The target is a transposase from Pseudomonadota, possibly just one domain of it: MTEFTPRLFATDAEIVHLGEGLLACSLAKEEWTHEAHLAACLYLVAERPDVDVDAEIAGLISRFNESVGGVNDDKGGYHDTITRAYVAGVRLFLAQTGETGLVERVNGLLRSRVGRRDWPLGFYSRELLFSVPARRGFVPPDRAPLPLGADESAC

The starting design is an 89-residue minibinder: GGVEMDLMEVLFENGKPNKKQLERLLKYLRKYGADEYADKLQKMIDNGDTSEEAIEKFLQDVFDDYWNFPKAFQAQYDVQDEYQADKNQ

The predicted pose of the binder on its target:
């Protein structure tokens, strides 16, 4: 896997912009980087307890994809298992971090194992992760359990 | 299992672009429907804009789309798998 130095954020306002922009479906395609996915996810989990991330994240990302001209189907767009593996990672990071500031927590997440593009492959074989069932819905991991019992809460 | 090669190490040999591997990356990007990125890569190849810096920037842009779709992720693994198969002849 090609590794990139994470593009860290400077301010809480950047994180708020990404999280609230996802909720409002107002982000431009160019804003929605790998780091932005993680930042918005952490923001929703940590700062928006009124949002049921488990119930809503699929719709939020799917709606965003369509708003910027993307298609959600068996070959592209929203991927449920990858998304929920990252939500599990974000929750694990938040449970363990000593950081209390918003941008500090996002940047800490980005530097952690959860910030890596291969994070889901710690739990899933390539064959399972890239399957149509894993895209359409959450599938249990075949390599190791997800953190904090996340593989048991799929509905 | 050994350590998987970095895609940049597959795409470059002694600082020079490996045309065969760039063409494989292009092929697999098209196979998985990442046509916008395939068109960009084709243009870069045609113009000779294939420095390590240019390709690394291209890859970072492509992998930003990971959560929405693992097209580039799948293409990367197919390129790496074919490269490894060549080595194992």
């Amino acid at each position: 896997m090609t590794e990139f130095t994470p593009r860290l954020f400077a301010t809480d306002a950047e994180i708020v912009h990404l999280g609230e922009g996802l909720l409002a479906c107002s982000l431009a395609k160019e804003e929605w980087t790998h780091e932005a996915h993680l930042a918005a996810c952490l923001y929703l989990v940590a700062e928006r307890p009124d949002v049921d991330v488990d119930a809503e994240i699929a719709g939020l990302i799917s709606r965003f994809n369509e708003s910027v001209g993307g298609v959600n189907d068996d070959k592209g767009g929203y991927h449920d298992t990858i998304t929920r593996a990252y939500v599990a990672g974000v929750r694990l990071f938040l449970a363990q971090t000593g950081e209390t500031g918003l941008v500090e927590r996002v940047n800490g997440l980005l530097r952690s194992r959860v910030g890596r593009r291969d994070w889901p492959l710690g739990f899933y074989s390539r064959e399972l992760l890239f399957s149509v069932p894993a895209r359409r819905g959450f599938v249990p991991p075949d390599r190791a359990p997800l953190p904090l019992g996340a593989d048991e809460s799929a509905c | 299992g050994g350590v998987e090669m970095d895609l940049m190490e597959v795409l470059f040999e002694n600082g020079k672009p490996n045309k065969k591997q760039l063409e494989r990356l292009l092929k697999y990007l098209r196979k998985y429907g990442a046509d916008e990125y395939a068109d960009k890569l084709q243009k870069m190849i045609d113009n000779g804009d294939t420095s390590e810096e240019a390709i690394e920037k291209f890859l970072q842009d492509v992998f930003d789309d990971y959560w929405n779709f693992p097209k580039a992720f799948q293409a990367q693994y197919d390129v790496q798998d074919e490269y490894q198969a060549d080595k194992n002849q």

The site combines the target's N-terminal loop, from Met1 to Arg7, with helical surfaces around His37, Tyr86 and Phe130 and nearby loops carrying Gly77 and Arg117. The binder meets it mainly with its fourth and fifth helices and the loop between them. All structures and binding outcomes here are computed predictions, not measurements. Each step makes substitutions in the reference, the best binder so far.

What does Q74F/Q76F do in the fifth helix? It scores about level with the reference and is not kept. Gln74 touches only the target's Phe130, while Phe74 also reaches Leu121 and Arg126. However, binder position 76 loses the target's Met1, and the pose shifts, separating the binder's Asp81 from its salt-bridge partner, Arg126. Gains and losses may cancel.

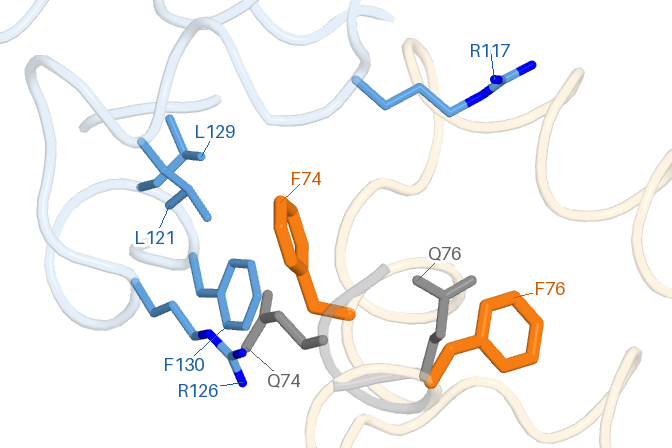
Q74F/Q76F near target Leu121, Arg126 and Phe130, with old side chains in gray, new ones in orange and target residues in blue. Dashes in these pictures mark polar contacts in a single prediction; the text counts only contacts that most of the models share.

How does L59M/N68Y fare? Again the score is about the same, and the reference stays. In the fourth helix, Met59 keeps leucine's contact with the target's Phe4 and adds Met1. In the loop, Tyr68 gives up asparagine's hydrogen bonds to the target's Asn65 and Gly77 and finds no steady partner.

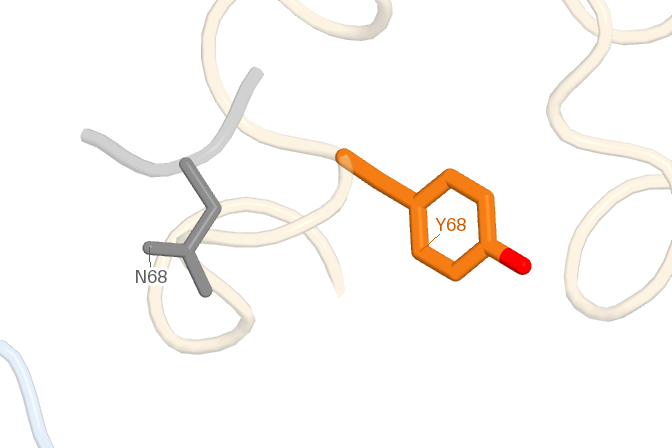
N68Y, with no target residue close enough to be drawn.

What about Y32W/D64L/Y66F? This scores far below the reference, with no reliable pose. The binder's Tyr32 has no steady contact to lose, and Tyr66 rests on the target's Tyr86. Asp64, in the fourth helix, forms salt bridges with the target's Arg7 and Arg117. Leucine cannot pair with those charges, a plausible cause that this step does not isolate.

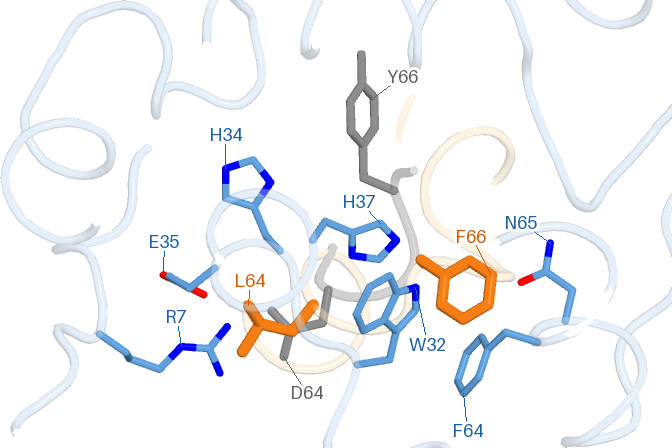
Y66F and D64L laid onto the earlier pose, near target Arg7, His34, Glu35 and His37.

Where does D6F/E56D/Q60I/F69M land? It lands below the reference, and the model cannot place it confidently. The binder's Asp6, Glu56 and Phe69 only graze the target, while Gln60 lies against the target's Phe4 and Arg7. A branched isoleucine might fit poorly there, but any of the substitutions could contribute.

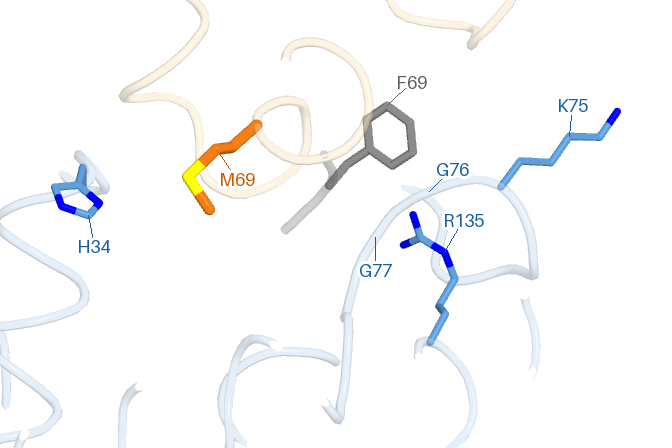
F69M laid onto the earlier pose, near target Lys75, Gly76 and Gly77.

Does Q60R/N68S change the picture? The score hardly moves, so neither substitution is carried forward. The binder's Arg60 still lies against the target's Phe4 and Arg7 and adds a hydrogen bond to the Thr5 backbone, but it brings positive charge close to Arg7 and Arg117. Ser68 loses the target contacts that asparagine makes.

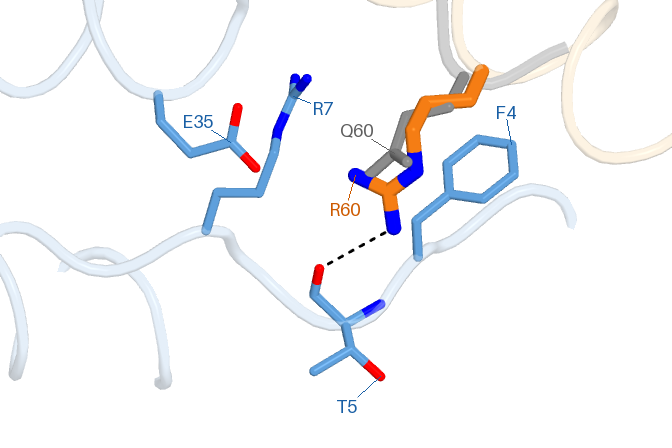
Q60R beside target Phe4, Thr5 and Arg7.

What happens with Q60D/N68G/F69Y? The variant scores below the reference. The binder's shorter Asp60 keeps the target's Phe4 but loses Arg7, despite its complementary charge. Gly68 retains only the backbone hydrogen bond to the target's Gly77, and Tyr69 makes no steady contact. The pose also shifts and sheds contacts with the target's Met1 and Thr2, which may add to the cost.

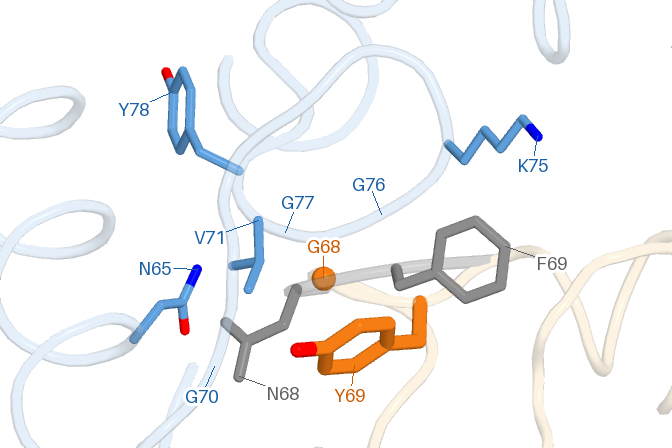
N68G and F69Y near target Asn65, Gly76 and Gly77.

How does Q60F/Y77R compare? It falls far below the reference and has no dependable pose. Tyr77, in the fifth helix, lies against the target's Leu121, Arg126 and Phe130. Arginine would put a positive charge beside both hydrophobic side chains and another arginine. That looks unfavorable, though replacing the binder's Gln60 with phenylalanine may also matter.

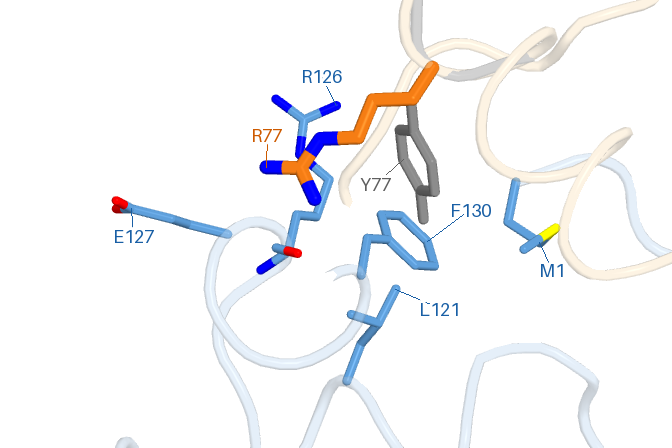
Y77R laid onto the earlier pose, near target Leu121, Arg126 and Phe130.

What comes of Y66F/Q74L? The pair scores below the reference, without a confident placement. It removes the hydroxyl from the loop residue facing the target's Tyr86 and puts leucine where glutamine meets the target's Phe130. Both look like mild changes, and the old contacts do not explain the drop.

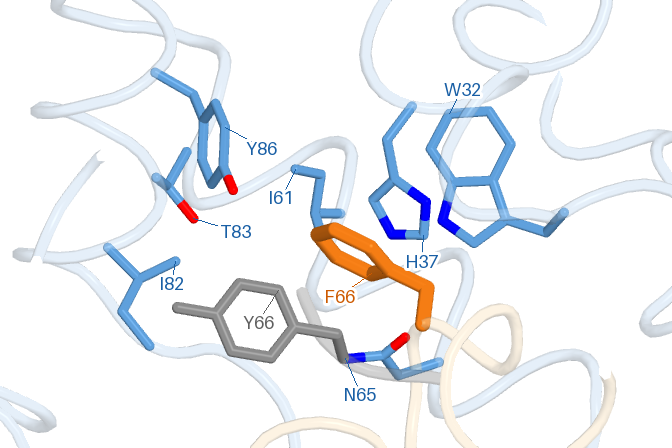
Y66F laid onto the earlier pose, near target Ile82, Thr83 and Tyr86.

And E56R/Q74F? This scores above the reference and replaces it. Arg56, like the glutamate before it, only brushes the target's Phe4. Phe74 extends glutamine's contact with the target's Phe130 to Asp118 and Leu121, so a broad ring seems to suit this partly hydrophobic patch. The pose shifts, breaking the binder's Asp81 salt bridge but letting its Met5 and Asp6 hydrogen-bond to the target's Met1 and Thr2, respectively. Since Q74F gave no net gain alongside Q76F, it cannot take sole credit.

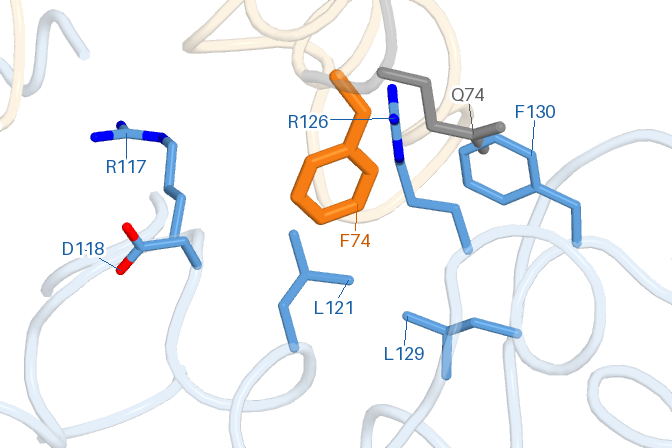
Q74F among target Asp118, Leu121 and Phe130.

What does M5L/L7F do near the binder's N-terminus? It scores on a par with the new reference and is set aside. Leu5 loses methionine's backbone hydrogen bond to the target's Met1, and the binder's Asp6 loses its bond to Thr2. Phe7 keeps leucine's backbone bond to the target's Thr2. These lost bonds appear to matter little.

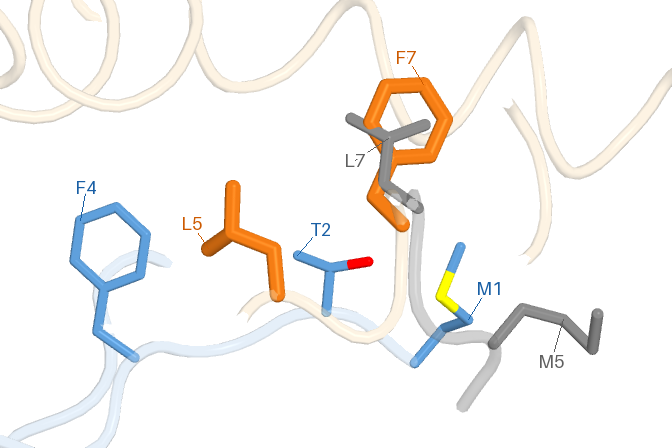
M5L/L7F beside target Met1, Thr2 and Phe4.

How does the binder respond to L59F/Y77D? It scores far below the reference, and no trustworthy pose emerges. Its Leu59 sits against the target's Phe4, where a ring could be crowded. Its Tyr77 now covers the target's Met1, Leu121 and Arg126. Aspartate might complement the arginine, but it is short and a poor partner for the hydrophobic residues.

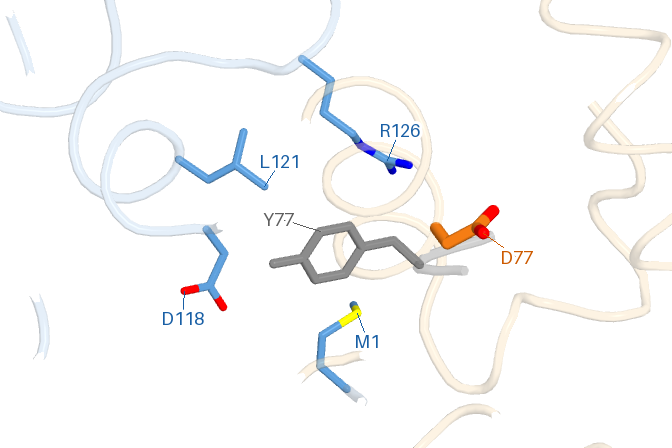
Y77D laid onto the earlier pose, near target Met1, Leu121 and Arg126.

What about M5R/Y77L? This too scores far below the reference, with an uncertain pose. Arginine replaces the binder's Met5, whose backbone bonds to the target's Met1, and leucine replaces the ring spanning the target's Met1, Leu121 and Arg126. Hydrophobicity alone may not suffice at position 77, though the new charge at position 5 could also be responsible.

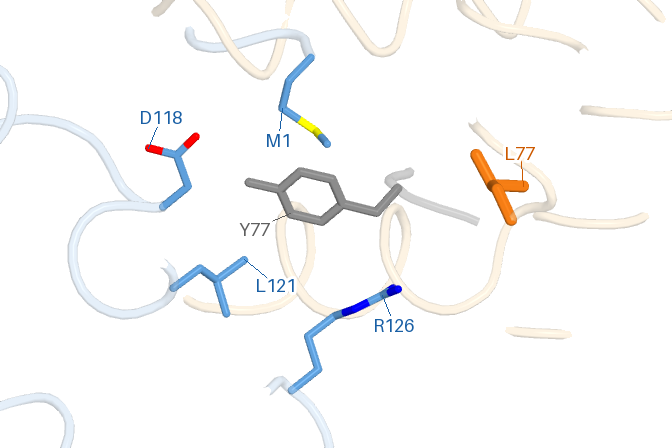
Y77L laid onto the earlier pose, near target Met1, Leu121 and Arg126.

Where does Q60Y/F63S/Y77V/Q80E come out? It scores above the reference, and the whole set is carried forward. In the fourth helix, Tyr60 adds the target's Arg7 and a hydrogen bond to the Thr5 backbone to glutamine's contact with Phe4. Ser63 gives up phenylalanine's contact with the target's Thr2 but stays on Phe4 and hydrogen-bonds to Arg117 through its side chain. Glu80 bonds to the target's Thr2, where glutamine bonded to Met1. Val77 keeps only the target's Met1, so tyrosine is not indispensable there. The new polar contacts may outweigh that loss.

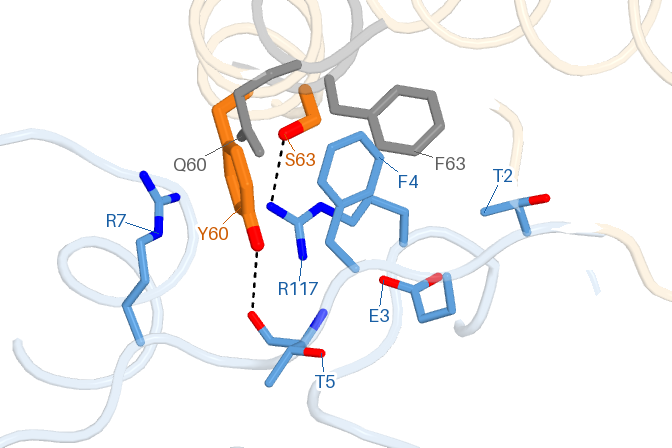
F63S and Q60Y beside target Phe4, Thr5, Arg7 and Arg117.

What follows from K19I/Y66I/V77Y? The design scores above the reference and takes its place. Binder position 19 has no steady target contact before or after. Ile66 stays against the target's Tyr86 and Arg117, though it loses tyrosine's contact with Ile82 and hydrogen bond to the Arg117 backbone. The restored Tyr77 again reaches beyond the target's Met1 to Leu121 and Arg126. That wider coverage is a likely contributor, but it is not tested alone.

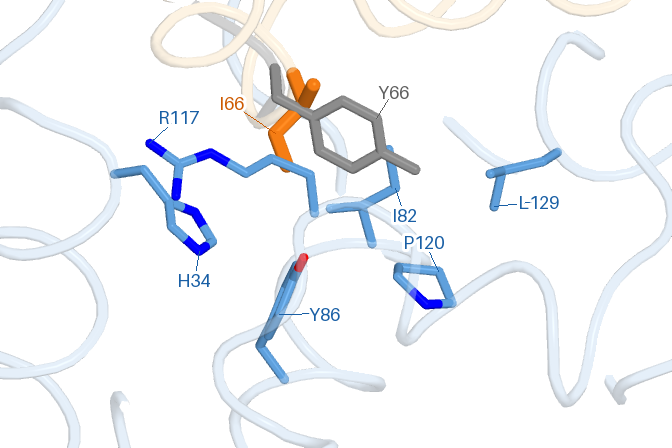
Y66I near target Ile82, Tyr86 and Arg117.

How does L7R/N68H/F74L/Y77K perform? It scores far below the reference. The binder's Arg7 engages the target's Met1, Thr2 and Phe4, where leucine made only glancing contact. However, His68 loses asparagine's hydrogen bonds, Leu74 keeps the target's Phe130 but trades Asp118 and Leu121 for Arg126, and Lys77 scarcely reaches the target. Losing both rings from the Leu121 patch probably outweighs the new contacts.

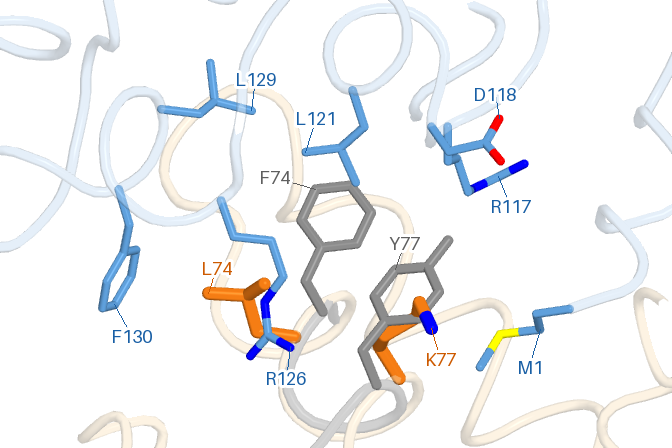
F74L and Y77K near target Leu121, Arg126 and Phe130.

What is the effect of P70W/F74K? The result is far below the reference, with no convincing pose. Pro70, at the start of the fifth helix, nestles against the target's His79, Ile82 and Phe130, where tryptophan may be too large. Lys74 removes the ring from the target's Leu121 and Phe130, and possible attraction to Asp118 does not appear to compensate.

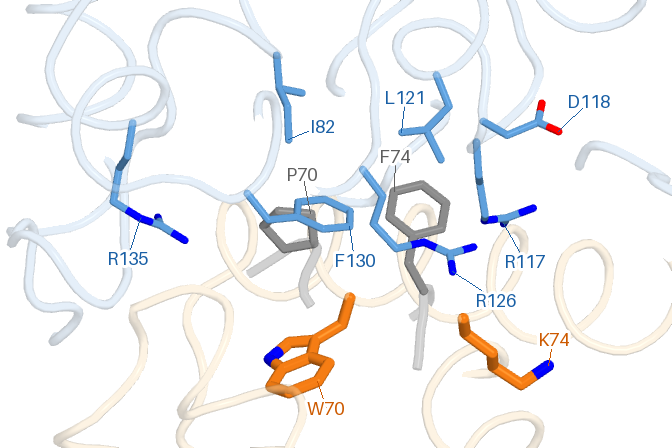
F74K and P70W laid onto the earlier pose, near target Ile82, Asp118, Leu121 and Phe130.

The best design comes from the K19I/Y66I/V77Y step. It carries K19I/E56R/Q60Y/F63S/Y66I/Q74F/Q80E relative to the start, scores far above it and has a confidently predicted interface: GGVEMDLMEVLFENGKPNIKQLERLLKYLRKYGADEYADKLQKMIDNGDTSEEAIRKFLYDVSDDIWNFPKAFFAQYDVEDEYQADKNQ

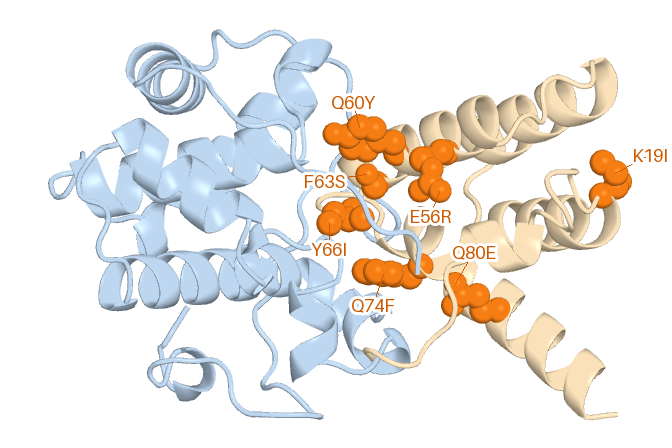
The final complex, with the target in pale blue, the binder in pale orange and side chains that differ from the start as orange spheres.

The predictions favor aromatic rings at binder positions 74 and 77, covering the target's patch around Leu121, Arg126 and Phe130, with a compact Pro70 alongside. In the fourth helix, they favor Tyr60 against the target's Phe4 and Arg7, a small polar Ser63 bonding to Arg117, and an acidic Asp64 pairing with both arginines. In the binder's loop, hydrophobic Ile66 meets the target's Tyr86, while Trp67, never varied, lies against His34, His37, Leu38, Thr83 and Tyr86. The binder's Asn68 adds hydrogen bonds, although some variants lose them at no net cost.

The predictions disfavor designs with charged residues or leucine at binder positions 74 and 77, leucine at 64, phenylalanine at 66 or tryptophan at 70. Every step combines substitutions, so these preferences are inferred from combinations. Overall, the modelled interface favors rings on the target's hydrophobic patches, with acidic or hydrogen-bonding groups beside its arginines.